# Reading changes in a nanobody against a NIPSNAP family protein

The target, a NIPSNAP family protein from Hyphomicrobiales: MIVEERIYTLQPGKVADYFRIEAEHGADIYLRTMGNVVGIFTTEVGTLNQVIHMVAFDDLADRTRRRQALRADPAWEAYARQVRPMIVHQENRLMVPAPFSPLR

The starting binder, a 118-residue nanobody: QVQLVESGGGLVQPGGSLRLSCAASGFTFSNAKMNWYRQVPGQGLEWVTSIGRFGSTLYADSVKGRFTVSRDNPKSTVSLQMNSLKPEDTGVYYCMAFDFGRRFSEHWGQGTQVTVSS

Predicted structure:
């Protein structure tokens, strides 16, 4: 198992708009295509204006296959065109669970 | 028990119009994103349009400006008005619901045939 944390920093004040559009048009595609979404979050304290998506994959090949399917989906591209202008910075982490992690 | 039933398909000449309907039951319709997909002969399943829980719409580039999706929450129906139909629009049209309940679930109808032929 590997876990990816994808962090989007948005223009100030855009988190509510981002989540509204995601709830309407992005979340279903993401949940279907990624398979094992751990969660979707925003920051309450710390770095503000962030949206965080966490996904568990079987391995790196599974991640590559699912990411490629997402990018090739016309419904996803139609959604992404609406939210992409809100994003000012993107980063990610690929992580492995500890042997005692509940998620492993 | 969830059911989605498509209707309104048929044979139409190029440039004609059809209105598809999808009747839903067995879940809270107002809590679902509704979608139209089509199976085009010789191709895989193609996304056509979506309408969110609060009524916002997205369209595939190939149908934008010609097709209009709408929903009637009191009647638990989603409709697809298809204008300026082309032979390329021929296919089996499926209604699909993504239910945002406690466990996300995806429900598919059985499809309705649309044939655009001169």
């Amino acid at each position: 198992m590997i876990v990816e944390e994808r962090i989007y920093t948005l223009q100030p004040g855009k988190v509510a708009d981002y989540f509204r559009i995601e709830a309407e048009h992005g979340a279903d595609i993401y949940l279907r295509t990624m398979g094992n979404v751990v969660g979707i979050f925003t920051t309450e304290v710390g770095t503000l204006n962030q949206v965080i998506h966490m996904v568990a994959f079987d391995d790196l090949a599974d991640r590559t296959r699912r990411r490629q399917a997402l990018r090739a989906d016309p419904a996803w591209e139609a959604y992404a065109r609406q939210v992409r202008p809100m994003i000012v910075h993107q980063e990610n982490r690929l992580m492995v669970p500890a042997p005692f992690s509940p998620l492993r | 028990q969830v059911q989605l039933v498509e209707s309104g398909g048929g044979l139409v000449q190029p440039g004609g119009s059809l209105r598809l309907s999808c009747a839903a039951s067995g879940f809270t319709f107002s809590n679902a994103k509704m979608n139209w997909y089509r199976q085009v002969p010789g191709q895989g399943l193609e996304w056509v349009t979506s309408i969110g829980r609060f009524g916002s719409t997205l369209y595939a580039d190939s149908v934008k400006g010609r097709f209009t999706v709408s929903r009637d929450n009191p009647k638990s129906t989603v409709s697809l008005q298809m204008n300026s139909l082309k032979p390329e629009d021929t296919g089996v049209y499926y209604c699909m619901a993504f239910d945002f309940g406690r466990r996300f679930s995806e429900h598919w109808g059985q499809g309705t045939q649309v044939t655009v032929s001169s």

The site is helical and spans target residues A23 to R32 and P74 to Q82. At the start, the binder's CDR2 loop lies against target E24 and H25, CDR1 reaches D28, and CDR3 covers A27, D28, L31 and R32. The framework meets P74, A75, A78 and R81.

All structures and binding effects here are computed, and none is measured. Residues are numbered sequentially along each chain, without an antibody numbering scheme. Each step alters the baseline, the best design up to that point, and every changed residue belongs to the binder.

## Step 1

What does F54V, in CDR2, do to binding?

Prediction: Predicted affinity rises. Like phenylalanine, valine packs against target E24 and hydrogen-bonds to it through the backbone. The aromatic ring seems dispensable, though the unchanged contacts do not explain the gain. F54V enters the baseline.

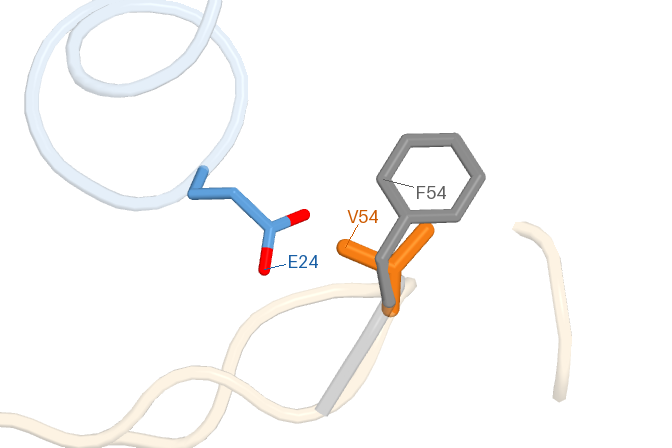
F54V beside target E24, with the old side chain gray, the new one orange and target residues blue. Dashes in these pictures mark polar contacts in a single prediction; only those that persist from model to model count as bonds in the text.

## Step 2

How does the binder respond to S50R, in CDR2?

Prediction: It is expected to be a much weaker binder. S50 only grazes target H25, and with arginine there the complex cannot be modelled reliably. A long, charged side chain probably lacks room. The baseline keeps S50.

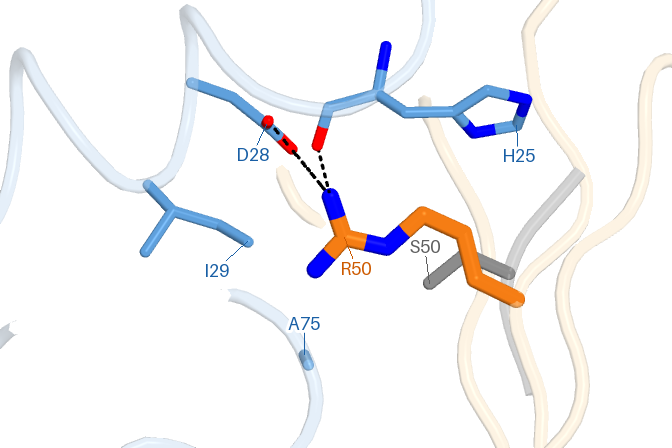
S50R with target H25, D28, I29 and A75.

## Step 3

What follows from K33Q in CDR1 together with M96S in CDR3?

Prediction: Predicted affinity falls sharply. Glutamine still rests on target D28 but loses lysine's salt bridge to it and the hydrogen bond to the H25 backbone. Serine gives up methionine's light touch on target R32. Elsewhere, binder N35 gains a hydrogen bond to D28, F98 reaches L31, and F100 shifts from D28 to A27. Either change could be responsible, and both are dropped.

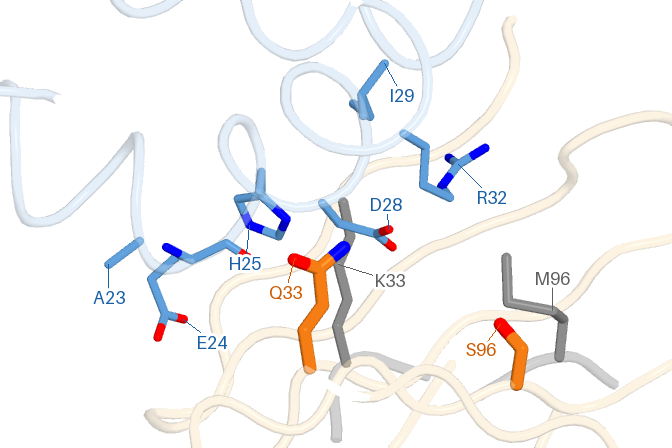
K33Q and M96S with target A23, E24, H25, D28, I29 and R32.

## Step 4

What is the effect of L58S, in CDR2?

Prediction: The variant is a far poorer predicted binder. Leucine nestles against target H25, A78 and Y79, joining both stretches of the site. Serine yields no dependable binding arrangement, plausibly because it is too small and polar to fill that space. L58 stays.

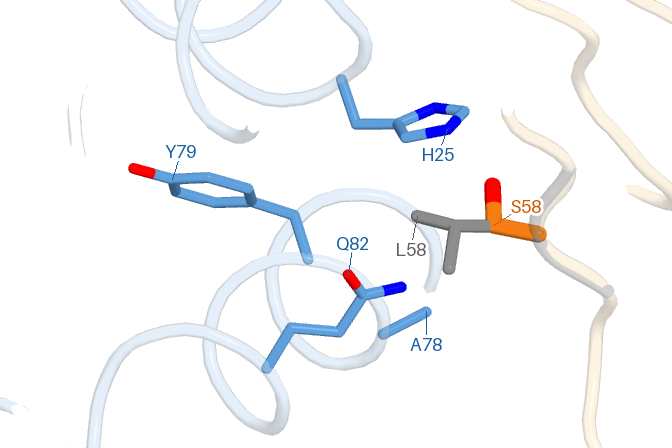
L58S overlaid on the baseline's pose, with target H25, A78, Y79 and Q82.

## Step 5

How do L58V in CDR2 and E106S in CDR3 fare together?

Prediction: Predicted affinity decreases greatly, and the binder's placement becomes uncertain. Valine is hydrophobic but has less reach than the leucine lying on target H25, A78 and Y79. Serine cannot reproduce E106's salt bridge with target R32. The two effects cannot be separated, and neither change is kept.

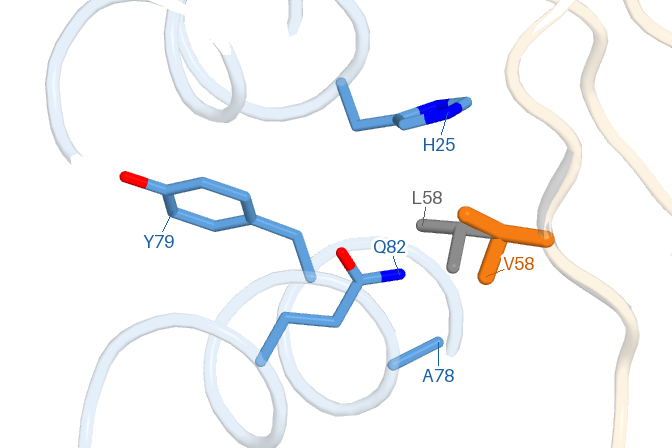
L58V overlaid on the baseline's pose, with target H25, A78, Y79 and Q82.

## Step 6

What happens with V54R, in CDR2?

Prediction: Predicted affinity is essentially unchanged. Arginine keeps valine's packing and backbone hydrogen bond with target E24, and forms no salt bridge despite their opposite charges. A backbone-mediated contact may be why such different side chains fit. The baseline retains V54.

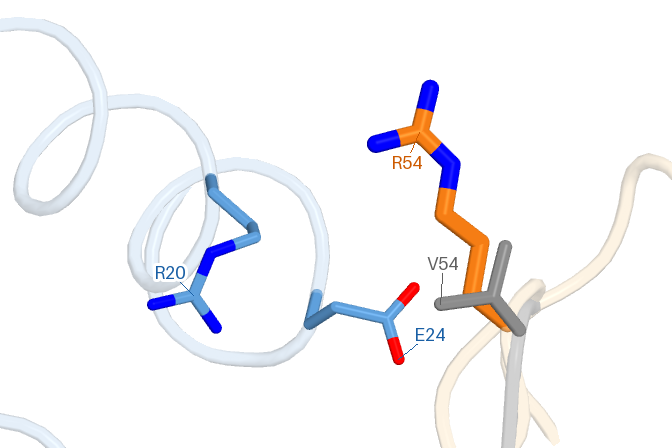
V54R with target R20 and E24.

## Step 7

What do S56Y in CDR2 and F104V in CDR3 bring?

Prediction: A much weaker binder is expected. Serine's hydroxyl hydrogen-bonds to target E24 and H25. Tyrosine keeps only the backbone bonds to them, while leaning on E24 and bonding to R20. Valine still touches target L31, as F104 does, and binder K33 and F98 add packing on H25 and R32, respectively. Losing the serine's bonds or the F104 ring may outweigh these additions. Both changes are discarded.

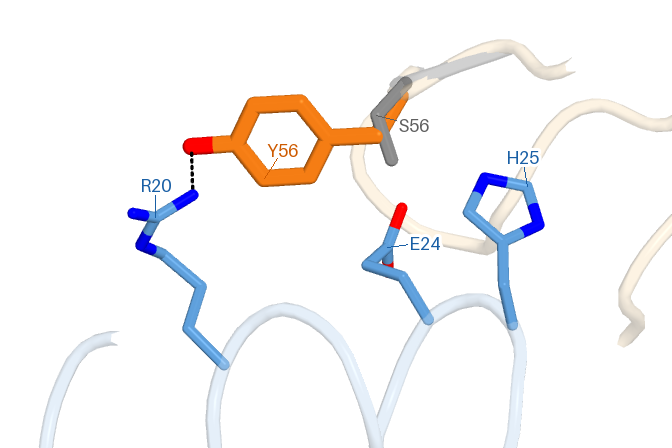
S56Y with target R20, E24 and H25.

## Step 8

Where does M96I, in CDR3, leave the design?

Prediction: Predicted affinity falls steeply. Methionine brushes target R32, whereas isoleucine makes no lasting contact, although binder K33 now packs on H25 and F100 on A27. So small a contact loss hardly explains the drop. Methionine's flexible, unbranched chain may help seat the neighboring residues. M96 remains.

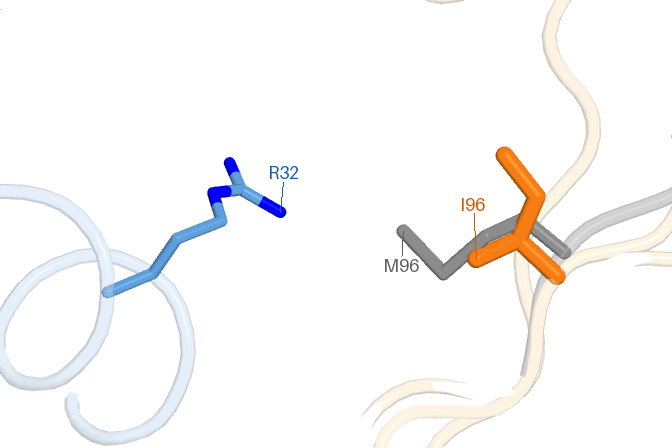
M96I beside target R32.

## Step 9

What comes of combining S50R and S56R, both in CDR2?

Prediction: This is a much poorer predicted binder, with no trustworthy model of the complex. One arginine replaces a serine that skims target H25, and the other replaces the hydroxyl bonded to E24 and H25. S50R alone has a similar result in step 2, so S56R's share is unknown. Both serines stay.

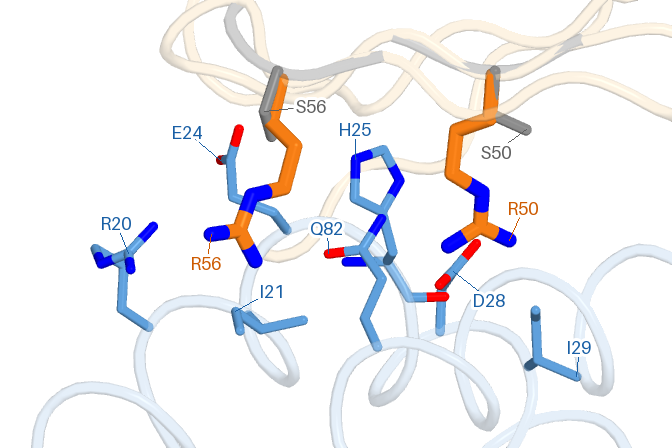
S56R and S50R overlaid on the baseline's pose, with target R20, I21, E24, H25, D28, I29 and Q82.

## Step 10

How does CDR2 respond to S56N with Y59E?

Prediction: Predicted affinity decreases markedly, and no clear binding mode emerges. Asparagine can form hydrogen bonds, but may be too long to copy those from S56 to target E24 and H25. Y59 has no stable target contact to lose, though its replacement could still matter. The baseline stands.

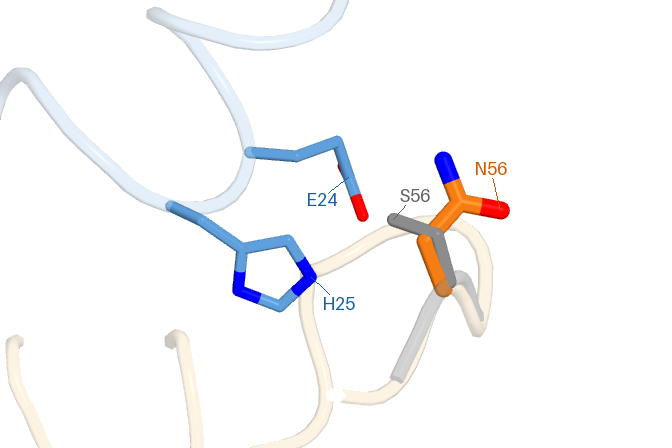
S56N with target E24 and H25.

## Step 11

What difference does L58I make in CDR2?

Prediction: The design is expected to be a weaker binder. Isoleucine preserves leucine's packing on target H25 and A78 but misses Y79. The two are the same size and branch at different points, suggesting that shape matters here as well as hydrophobicity. Leucine is retained.

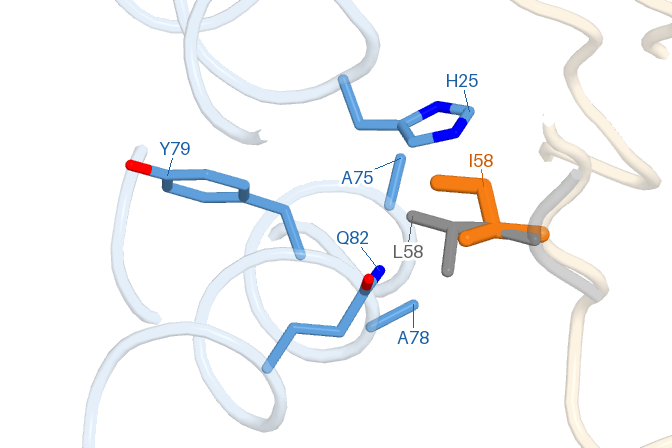
L58I with target H25, A75, A78, Y79 and Q82.

## Step 12

What results from S56R and Y59R, both in CDR2?

Prediction: Predicted affinity falls a long way. R56 keeps the backbone bonds to target E24 and H25 and packs on E24, but lacks serine's side-chain bonds and brings a positive charge near target R20. R59 just reaches A78, where tyrosine has no persistent contact. Binder V54 loses its packing on E24, while K33, F98 and F104 gain packing on H25, R32 and D28, respectively. Repulsion and lost hydrogen bonds are plausible causes, though neither change is isolated. Both are set aside.

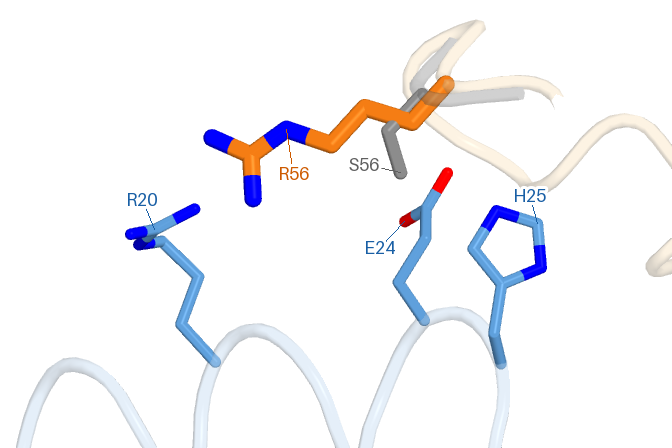
S56R with target R20, E24 and H25.

## Step 13

How does L58E, in CDR2, affect the design?

Prediction: It becomes a far poorer predicted binder and cannot be placed reliably on the target. Glutamate would put a charge where leucine packs against target H25, A78 and Y79, and shielding that charge from water is probably costly. The baseline keeps leucine.

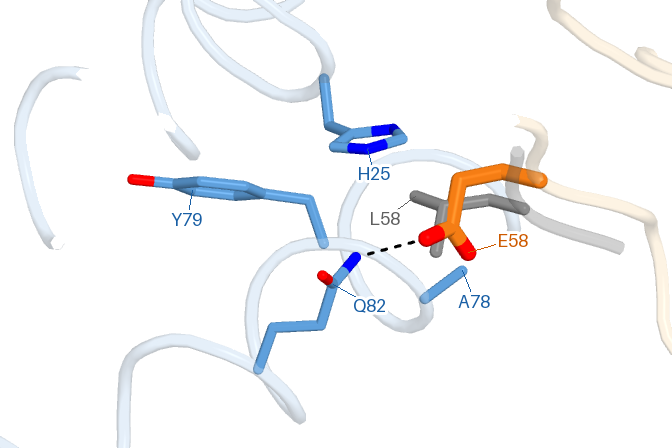
L58E with target H25, A78, Y79 and Q82.

## Step 14

What do T57K in CDR2 and E106L in CDR3 do together?

Prediction: Predicted affinity decreases sharply, leaving the complex poorly defined. Lysine adds length and charge where threonine lightly meets target H25, and leucine cannot form E106's salt bridge to target R32. Which matters more is unresolved, and neither is carried forward.

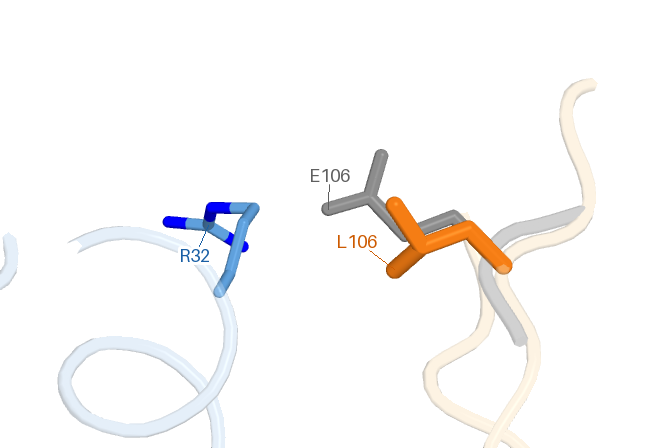
E106L overlaid on the baseline's pose, beside target R32.

## Step 15

What follows from F98Y, in CDR3?

Prediction: A weaker binder is expected. Either ring packs on target D28, and binder K33 gains packing on H25, so the contacts offer no clear explanation. The added hydroxyl may be awkward to accommodate. F98 stays.

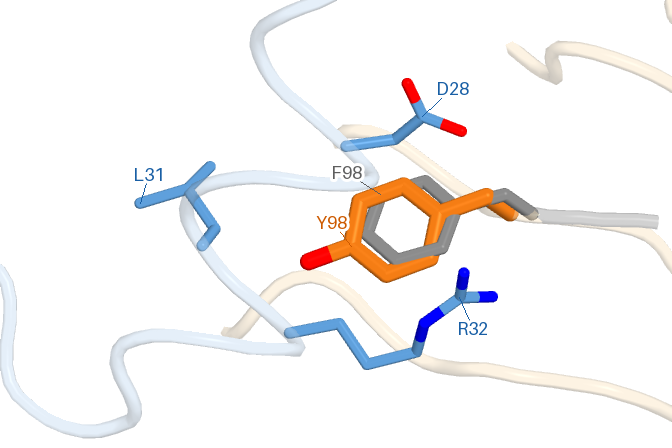
F98Y with target D28, L31 and R32.

## Step 16

What is the effect of V54E with Y59N, both in CDR2?

Prediction: Predicted affinity increases. Glutamate maintains valine's backbone hydrogen bond and packing with target E24 despite their like charges. Neither tyrosine nor asparagine at 59 holds a target contact. In CDR3, binder F98 gains packing on L31 and F100 on A27, but both contacts also appear in step 3, so they cannot alone explain the gain. Neither change can be credited separately, and both enter the baseline.

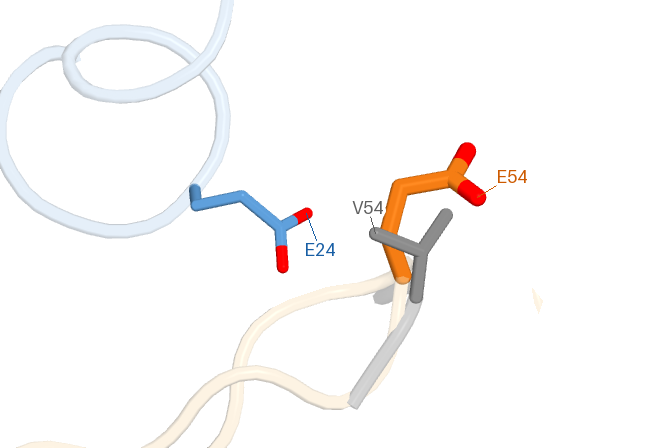
V54E beside target E24.

## Step 17

What does K33S, in CDR1, do to binding?

Prediction: The variant is a better predicted binder. Serine trades lysine's salt bridge with target D28 for a hydrogen bond, keeps the packing there, and gives up the bond to the H25 backbone. Binder N35 also bonds to D28, while M96 and F98 pack on target R32, whose salt bridge with binder E106 disappears.

A short side chain may let the surfaces settle closer. The glutamine in step 3 also allows the N35 bond, but it is longer and comes with M96S. K33S joins the baseline.

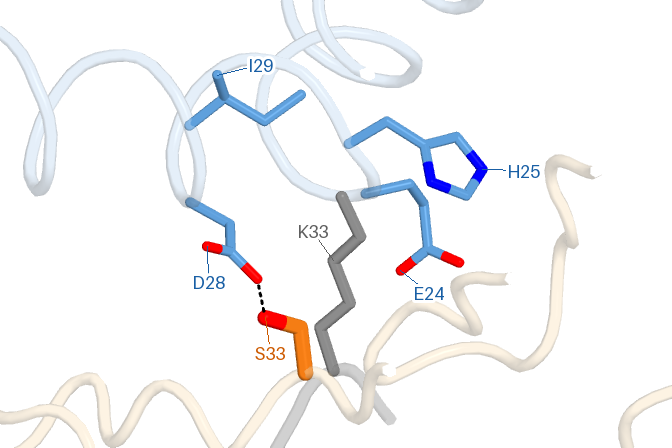
K33S with target E24, H25, D28 and I29.

## Step 18

How do N35D in CDR1 and S56T in CDR2 fare?

Prediction: Predicted affinity falls heavily, and no convincing complex forms in the model. Aspartate puts a negative charge where N35 bonds to the negative target D28. Threonine keeps a hydroxyl, but its methyl group may crowd the serine's place by target E24 and H25. Either could account for the loss, and both are dropped.

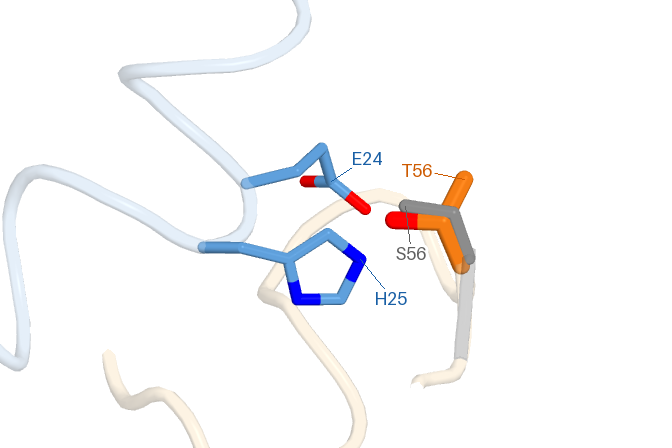
S56T overlaid on the baseline's pose, with target E24 and H25.

## Step 19

What happens with G52R and R53Q, both in CDR2?

Prediction: The design is expected to be a far weaker binder, with its position on the target unresolved. G52 sits lightly against target E24 and H25, probably leaving little room for arginine. Glutamine may also miss the hydrogen bond from R53's side chain to the target A23 backbone. Their contributions are not separated, and the baseline stands.

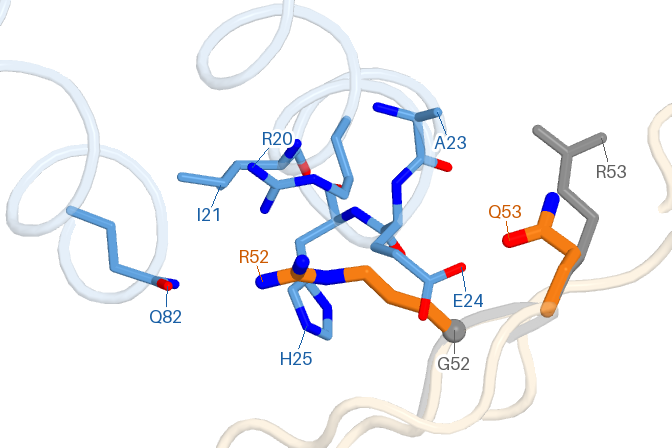
G52R and R53Q overlaid on the baseline's pose, with target R20, I21, A23, E24, H25 and Q82.

## The resulting design

The best design overall comes from step 17: QVQLVESGGGLVQPGGSLRLSCAASGFTFSNASMNWYRQVPGQGLEWVTSIGREGSTLNADSVKGRFTVSRDNPKSTVSLQMNSLKPEDTGVYYCMAFDFGRRFSEHWGQGTQVTVSS

It differs from the start by K33S, F54E and Y59N. It is a far better predicted binder, and its interface is modelled with confidence.

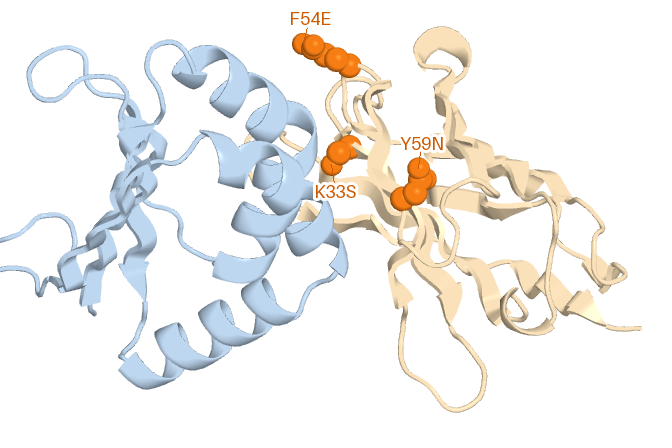
The whole final complex, with the target pale blue, the binder pale orange and side chains that differ from the start as orange spheres.

## What this target wants

The predictions favor a compact CDR2 whose backbone, from binder positions 53 to 56, hydrogen-bonds to target E24. They favor serine at 56, bonding to E24 and H25, and small residues at 50 and 52, although 52 and 56 are only ever changed in pairs with other positions. Position 54 tolerates varied side chains. Position 58 calls for leucine against target H25, A78 and Y79, since smaller, charged and differently branched replacements all lower predicted affinity.

At target D28, the predictions favor neutral hydrogen-bonding partners, binder S33 and N35. They also favor a hydrophobic CDR3 surface over target A27, D28, L31 and R32, supplied by M96, F98, F100 and F104, with E106 resting on R32. Framework W47 packs on target P74, A75 and A78, and D61 pairs with R81, but neither is varied here.

The changes to avoid, by these predictions, are arginine at 50, isoleucine at 96, tyrosine at 98 and the replacements tried at 58. Added bulk at 52 or 56 and a negative charge at 35 are also suspect. The favored design gives up the starting salt bridges to D28 and R32, which suggests that close fit counts for more here than charge pairing.